# Nanobody changes against ribosomal protein uL22

The target is large ribosomal subunit protein uL22.

Target sequence: MGKPAAERRLSENEAQAFARLIRSSPRKLNLVAQLIRGKAAGEALALLTFSKRRVAGEVKKVLQSAIANAENNHQLDVDRLYVSHATVGRALVMKRFHARARGRGARVEKWFSNLTVVVRERADEPVQEAAE

Starting nanobody, numbered sequentially along the chain: EVQLVESGGGVVQPGGSLRLSCAASGFTRIIYFQYWYRQAAGIERELIASIFGRSYKAYVKSVKGRFTISRDNSENTMYLQMNSLRAEDTGLYYCATVQVNGESFDTIEHWGQGTLVTVSS

Modelled complex:
């Protein structure tokens, strides 16, 4: 699984960031990504910052990058941003021999995953396109 | 280059109050990822408060209701108002900010040198 699925089209009020080869299984990474889906950007950052899960720091970095992209390249209001997508994909599995494991099977698997985070500015207008 | 300078630490009795300041300079963008951390002797640095944008504030449970983070954008200064201080609040307090490189989207953390808070009777 070398590349993520075809990138969806972003609207003018969206910005994204992507990280490849995060050292975590897709399942473990997705548990953290689920916490932030649909949340306001500030709330998502707080959840990740106070999370005890190992991979939360990696997810936080990607979210911060998406927010910075939103502000720097799309001039979106960061106080109005929310996480519209947080998508995890399988990247790579490395099979390693665990040296010096006495009396036990020595094969271990190292999982790598990809993460895409999209943030979207809430519209002030009464009509917002919801289709994706 | 970015510089963060903490101030306002000192010695205070239990139940007392202190207000910490974090003056920031050298930023080319509006600062919107800012944090307070503390470190007691022999313990890993602990995040205690965060502020995002103009209004979103979050706290660890041990300080919620007692500490207030705020920011004065006209002076590029972040504050931590600490009330009802306890002996376990003793430690070195750091401010931190996160800046994202607009070209590479890599994150860069900036840290102050810390200001010491001692709560003792």
């Amino acid at each position: 699984m070398g590349k993520p699925a075809a990138e969806r089209r972003l609207s003018e009020n969206e910005a994204q960031a992507f990280a490849r080869l995060i050292r975590s299984s897709p399942r473990k990474l997705n548990l953290v990504a689920q916490l932030i889906r649909g949340k306001a950007a500030g709330e998502a950052l707080a959840l990740l910052t106070f999370s005890k899960r190992r991979v939360a720091g990696e997810v936080k970095k990607v979210l911060q990058s998406a927010i910075a992209n939103a502000e720097n390249n799309h001039q979106l209001d960061v106080d109005r941003l929310y996480v519209s997508h947080a998508t995890v994909g399988r990247a790579l599995v490395m099979k390693r021999f665990h040296a010096r494991a006495r009396g036990r099977g020595a094969r271990v698997e190292k999982w790598f995953s990809n993460l895409t985070v999209v943030v979207r500015e809430r519209a002030d207008e009464p009509v917002q396109e919801a289709a994706e | 280059e970015v510089q963060l300078v903490e101030s306002g630490g000192g010695v205070v009795q239990p139940g007392g109050s202190l207000r910490l300041s974090c003056a920031a300079s050298g930023f080319t963008r509006i600062i919107y990822f800012q944090y307070w951390y503390r470190q007691a002797a022999g313990i890993e640095r602990e995040l205690i408060a965060s502020i995002f944008g103009r209004s979103y504030k979050a706290y660890v449970k041990s300080v919620k209701g007692r500490f207030t983070i705020s920011r004065d954008n006209s002076e590029n200064t972040m504050y931590l108002q600490m009330n009802s201080l306890r002996a376990e609040d003793t430690g070195l307090y750091y401010c931190a900010t996160v800046q994202v490189n607009g070209e590479s989207f890599d994150t860069i953390e900036h840290w102050g040198q810390g200001t010491l808070v001692t709560v003792s009777s």

Every structure and binding outcome here comes from prediction, and nothing has been measured.

## R29K and F33M

Together, the CDR1 changes R29K and F33M are predicted to be neutral. Lys29 keeps the hydrogen bond to target Asn72 but loses arginine's packing there. Phe33 lies against target Leu45, Gln64 and Ile67, whereas Met33 reaches only Leu45. Binder Tyr32 gives up its hydrogen bond to target Glu71 and settles against Ile67 and Ala68, which may compensate. The starting design remains the parent.

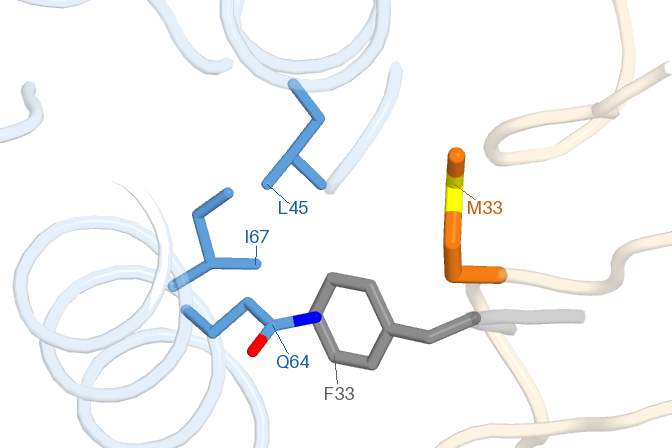
F33M beside target Leu45, Gln64 and Ile67, with the old side chain gray, the new one orange and target residues blue. Here and below, any dashes link polar atoms that lie close in one sampled model; the text follows the consensus of the predictions, so the two can differ.

## I30R and Y56F

With I30R in CDR1 and Y56F in CDR2, predicted affinity increases. Neither Ile30 nor Arg30 touches the target steadily. Removing the hydroxyl at position 56 keeps the ring on target Gly42 and trades Glu43 for Ala40. A less polar ring may suit these small residues at the start of a helix, although Arg30 could also contribute. This variant becomes the parent.

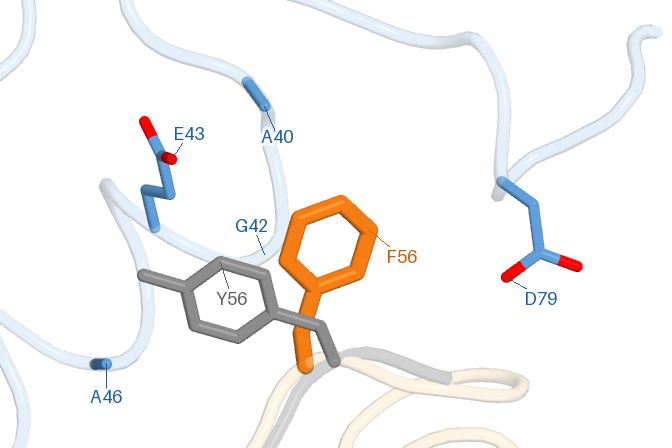
Y56F with target Ala40, Gly42 and Glu43.

## R54K and V98T

Predicted binding is unchanged by R54K in CDR2 and V98T in CDR3. Lys54 preserves both the packing and the backbone hydrogen bond with target Asp79, while Thr98, like valine, only grazes the target. The pose shifts: binder Phe33 leaves target Gln64 and Ile67, and binder Tyr32 engages both, perhaps an even exchange. Neither change is kept.

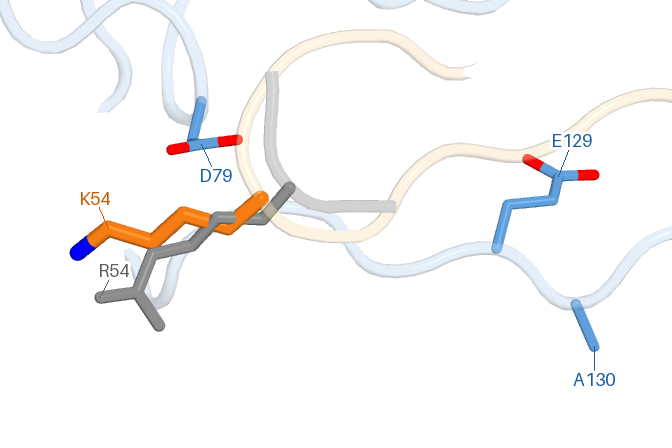
R54K near target Asp79, Glu129 and Ala130.

## R29N and Y35Q

The CDR1 pair R29N and Y35Q is expected to make little difference. Position 29 stays in marginal contact with target Asn72. The shorter Gln35 loses tyrosine's hydrogen bond to target Gln64, but in the shifted pose binder Tyr32 bonds to that residue's backbone. The Tyr35 bond therefore seems replaceable. The parent is retained.

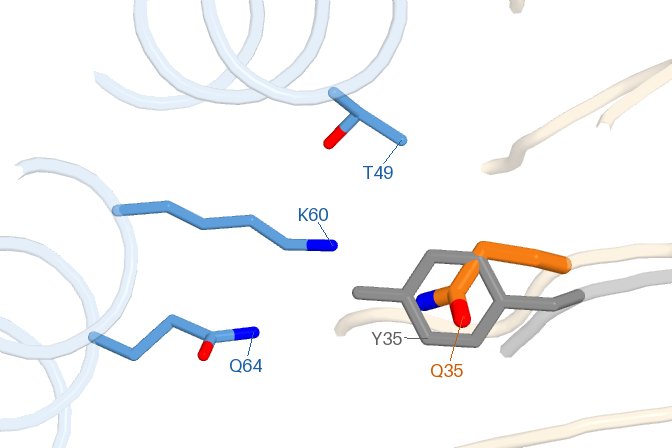
Y35Q with target Thr49, Lys60 and Gln64.

## Y59I and T107L

Combining Y59I in CDR2 with T107L in CDR3 brings a large predicted loss. In the parent, Tyr59 only brushes target Phe50, and Thr107 has no steady partner. The variant cannot be placed reliably on the target, and those sparse contacts do not explain why. Both changes are dropped.

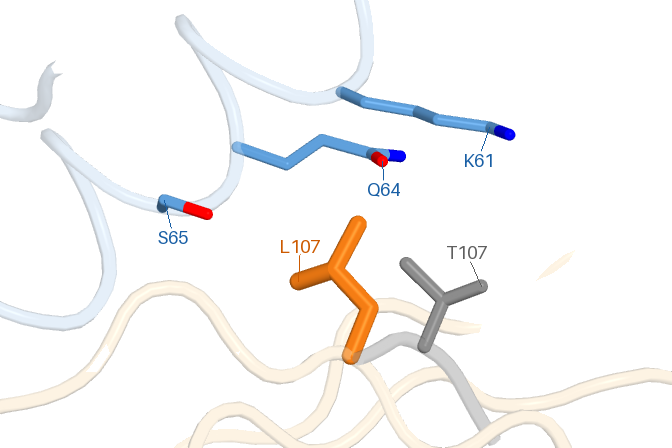
T107L near target Lys61, Gln64 and Ser65.

## F52V and F56T

Predicted affinity decreases sharply with F52V and F56T, both in CDR2. Phe52 covers a nonpolar target patch formed by Ala41, Gly42, Leu45, Ile67 and Val78, and Phe56 adjoins it at Ala40 and Gly42. Each replacement touches only Gly42. These short, branched side chains probably bury too little surface, though their separate costs are unknown. The parent keeps its rings.

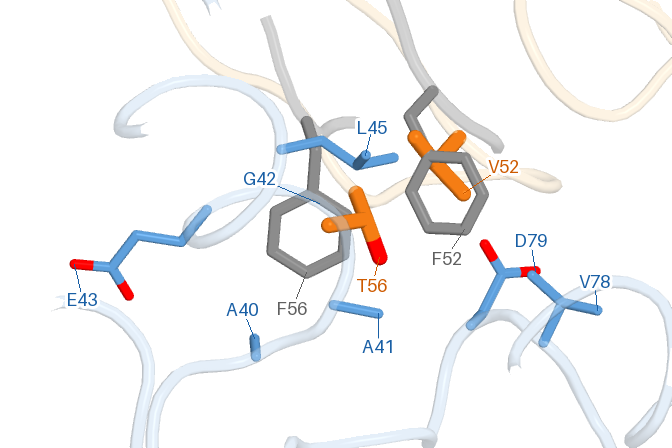
F52V and F56T among target Ala40, Ala41, Gly42, Leu45 and Val78.

## F52S and F105H

F52S in CDR2 with F105H in CDR3 is predicted to be strongly deleterious. Small, polar Ser52 all but abandons the nonpolar patch. Where Phe105 rests on target Ser65, His105 hydrogen-bonds to it and to the backbone of target Phe18. The pose shifts, and binder Phe33 loses target Leu45 and Ile67. The new polar contacts apparently cannot repay the lost packing, and the variant is discarded.

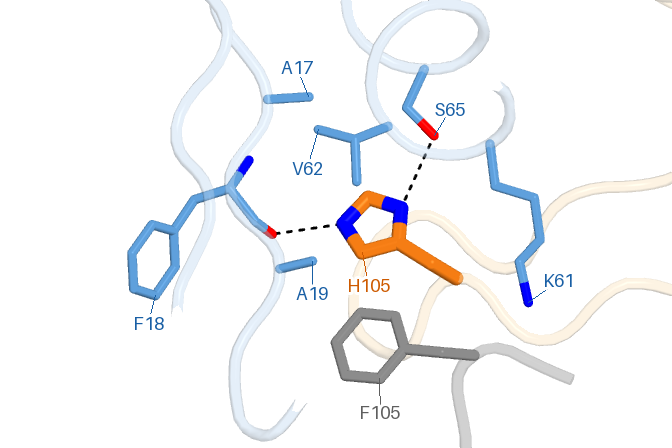
F105H near target Phe18, Ala19, Lys61, Val62 and Ser65, with the old binder laid onto the new pose.

## Y59F and V100Q

A large predicted loss follows Y59F in CDR2 and V100Q in CDR3. The parent's Val100 sits against target Gln64 and Ser65, while its Tyr59 skims target Phe50. No dependable pose emerges for the variant. A longer, polar glutamine may fit poorly against the helix, but an effect of removing the Tyr59 hydroxyl cannot be excluded. The parent stands.

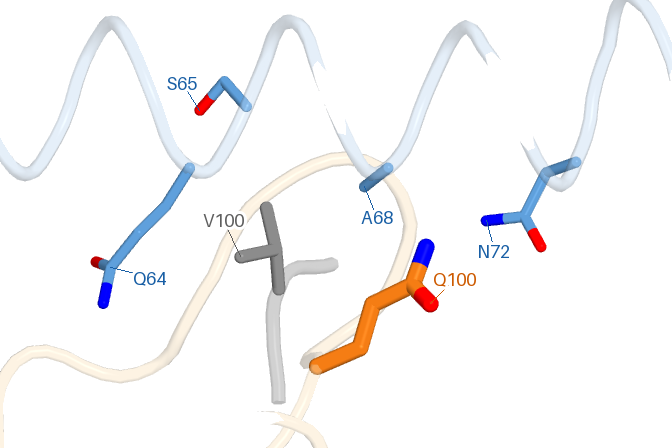
V100Q with target Gln64, Ser65, Ala68 and Asn72.

## F33H and F52M

Predicted binding is probably reduced by F33H in CDR1 and F52M in CDR2. Met52 reaches the same target residues as Phe52. His33 keeps target Leu45 and hydrogen-bonds to Gln64, but loses Ile67. If the loss is real, it may reflect histidine's polarity or methionine's flexibility, since touching the same residues need not mean fitting equally well. Neither change is adopted.

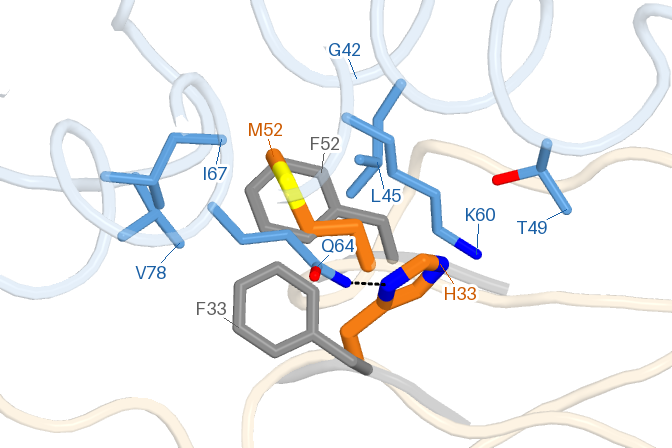
F52M and F33H with target Gly42, Leu45, Gln64, Ile67 and Val78.

## F33N and V98S

F33N in CDR1 and V98S in CDR3 are together expected to hurt greatly. The parent's Phe33 spans target Leu45, Gln64 and Ile67, while its Val98 has only a glancing contact with Gln64. The variant's placement is too uncertain to describe new contacts. Losing the ring is a plausible cause, although both changes remove nonpolar surface. The variant is set aside.

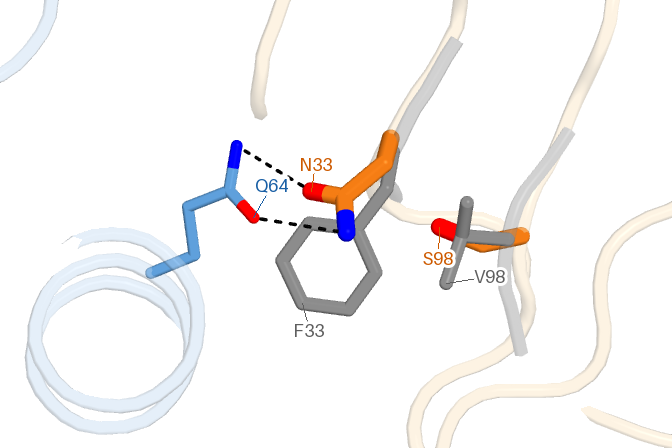
F33N and V98S near target Gln64, with the old binder superimposed on the new pose.

## A58I and F105S

Predicted binding is greatly reduced with A58I in CDR2 and F105S in CDR3. Ala58 fits against target Ala46 and Phe50; the bulkier Ile58 meets Leu45, Thr49 and Phe50. Ser105 leaves target Ser65 and bonds to the Phe18 backbone. As the pose shifts, the binder's framework Leu47 loses target Thr49 and Phe50. Crowding at 58, the missing ring at 105, or both may be responsible. The parent stays.

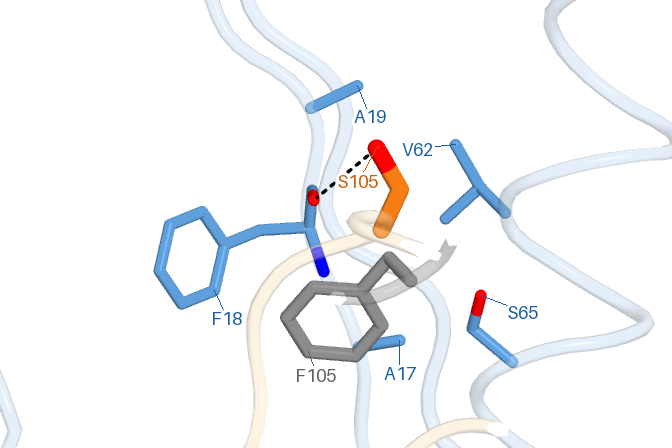
F105S beside target Ala17, Phe18, Val62 and Ser65.

## R29F and V100A

With R29F in CDR1 and V100A in CDR3, predicted affinity decreases. Phe29 lacks even arginine's faint contact with target Asn72. Ala100 gives up valine's packing on target Gln64 and Ser65 and merely skirts Glu71 and Asn72. The pose shifts, separating binder Phe33 and Tyr35 from target Gln64. Since other changes at 29 are tolerated, the smaller residue at 100 is the likelier cause. Neither is carried forward.

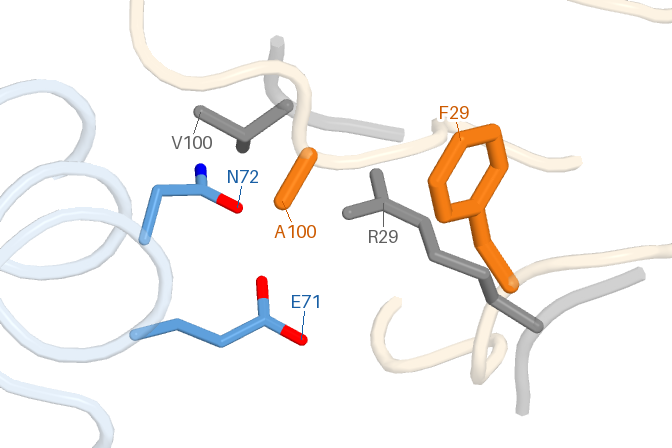
V100A and R29F near target Glu71 and Asn72, with the old binder overlaid on the new pose.

## G53N and Y59M

The CDR2 changes G53N and Y59M are predicted to be neutral. Asn53 gains a hydrogen bond to target Asp79, which glycine scarcely contacts, while binder Arg54 loses its backbone bond to the same residue. These effects may cancel. Met59 touches target Phe50 as lightly as tyrosine does, suggesting that a ring is not essential here. The parent is kept.

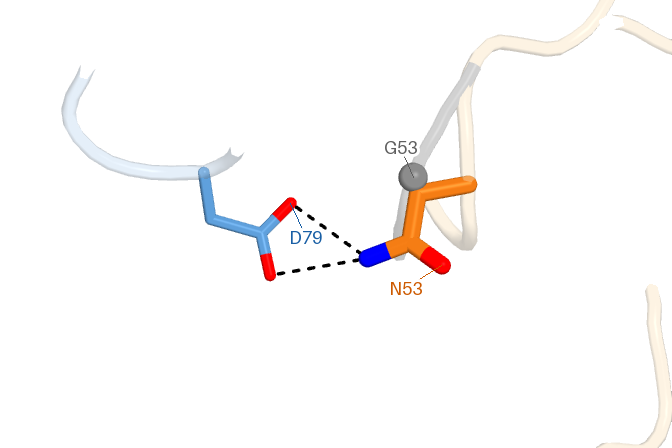
G53N next to target Asp79.

## G102A and T107Q

G102A and T107Q, both in CDR3, give a predicted gain. Neither position has a steady target contact in the parent. Ala102 now rests on target Asn72 and hydrogen-bonds through its backbone to Asn73. Gln107 lies along target Lys61, bonding to its backbone and to Gln64. An added methyl and a longer polar side chain plausibly bridge gaps to the helix, though their shares cannot be separated. This variant becomes the parent.

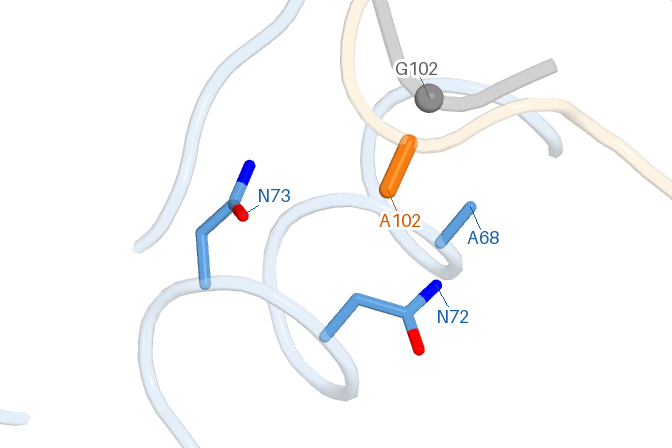
G102A with target Ala68, Asn72 and Asn73.

## K57T and Q99E

K57T in CDR2 and Q99E in CDR3 leave predicted binding unchanged. Neither position engages the target steadily before or after, which may be why the shift toward negative charge matters little. Elsewhere, contacts are traded, with binder Arg54 moving its packing from target Asp79 to Gln128. The changes are not retained.

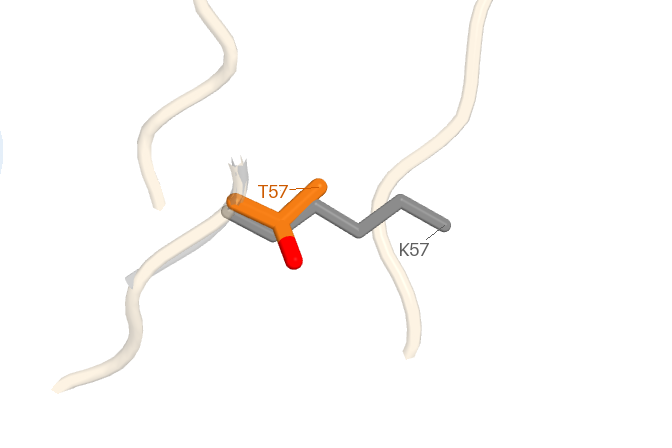
K57T, with no target residue close enough to draw.

## Y32L and D106R

Predicted binding is slightly improved by Y32L in CDR1 and D106R in CDR3. Leu32 keeps tyrosine's contacts with target Glu71 and Val78 but loses Ile67. Position 106 has no stable partner in either form, and binder Ala102 loses its bond to target Asn73. The contacts do not explain this small gain. Both changes are carried forward.

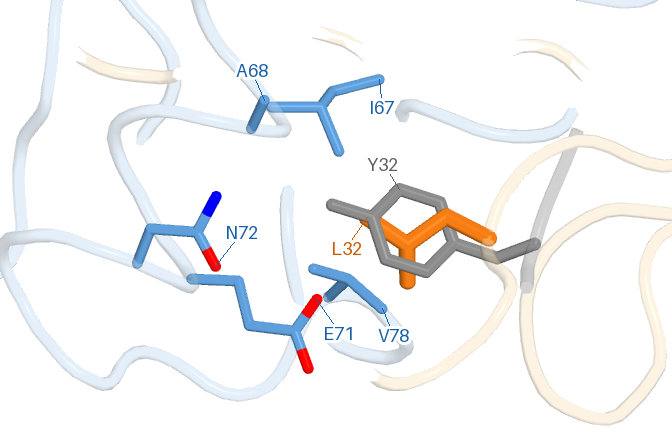
Y32L near target Ile67, Glu71 and Val78.

## The resulting design

The best design carries I30R, Y32L, Y56F, G102A, D106R and T107Q. Its predicted binding is greatly improved over the start, and its interface is modelled with confidence.

Final sequence: EVQLVESGGGVVQPGGSLRLSCAASGFTRRILFQYWYRQAAGIERELIASIFGRSFKAYVKSVKGRFTISRDNSENTMYLQMNSLRAEDTGLYYCATVQVNAESFRQIEHWGQGTLVTVSS

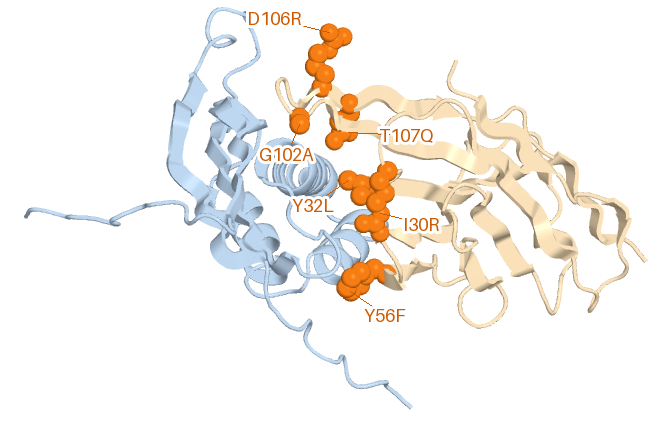
The final complex, with the target pale blue, the binder pale orange and side chains that differ from the start as orange spheres.

## What this target wants

The predictions favor a nonpolar core, with binder Phe52 covering target Ala41, Gly42, Leu45, Ile67 and Val78, and binder Phe33 alongside on Leu45, Gln64 and Ile67. Methionine appears tolerable at 33. Around this core, they favor Phe56 against target Ala40 and Gly42, and a small Ala58 that joins framework Leu47 and Val60 on target Phe50.

In CDR3, the favored arrangement puts Val100 and Phe105 against the target helix around Ser65, with the long, polar Gln107 reaching target Lys61 and Gln64. At the edges, binder Arg29 bonds to target Asn72, while binder Arg54 and Arg30 meet target Asp79, Arg30 through a salt bridge in the final model. Positions 29 and 54 accept some other polar residues.

The predictions argue against small residues at 52, polar ones at 33, added bulk at 58, and replacing Val100 or Phe105 with smaller or more polar side chains. Each of these lessons is inferred from paired changes. Overall, new hydrogen bonds are expected to help most when the core packing stays in place.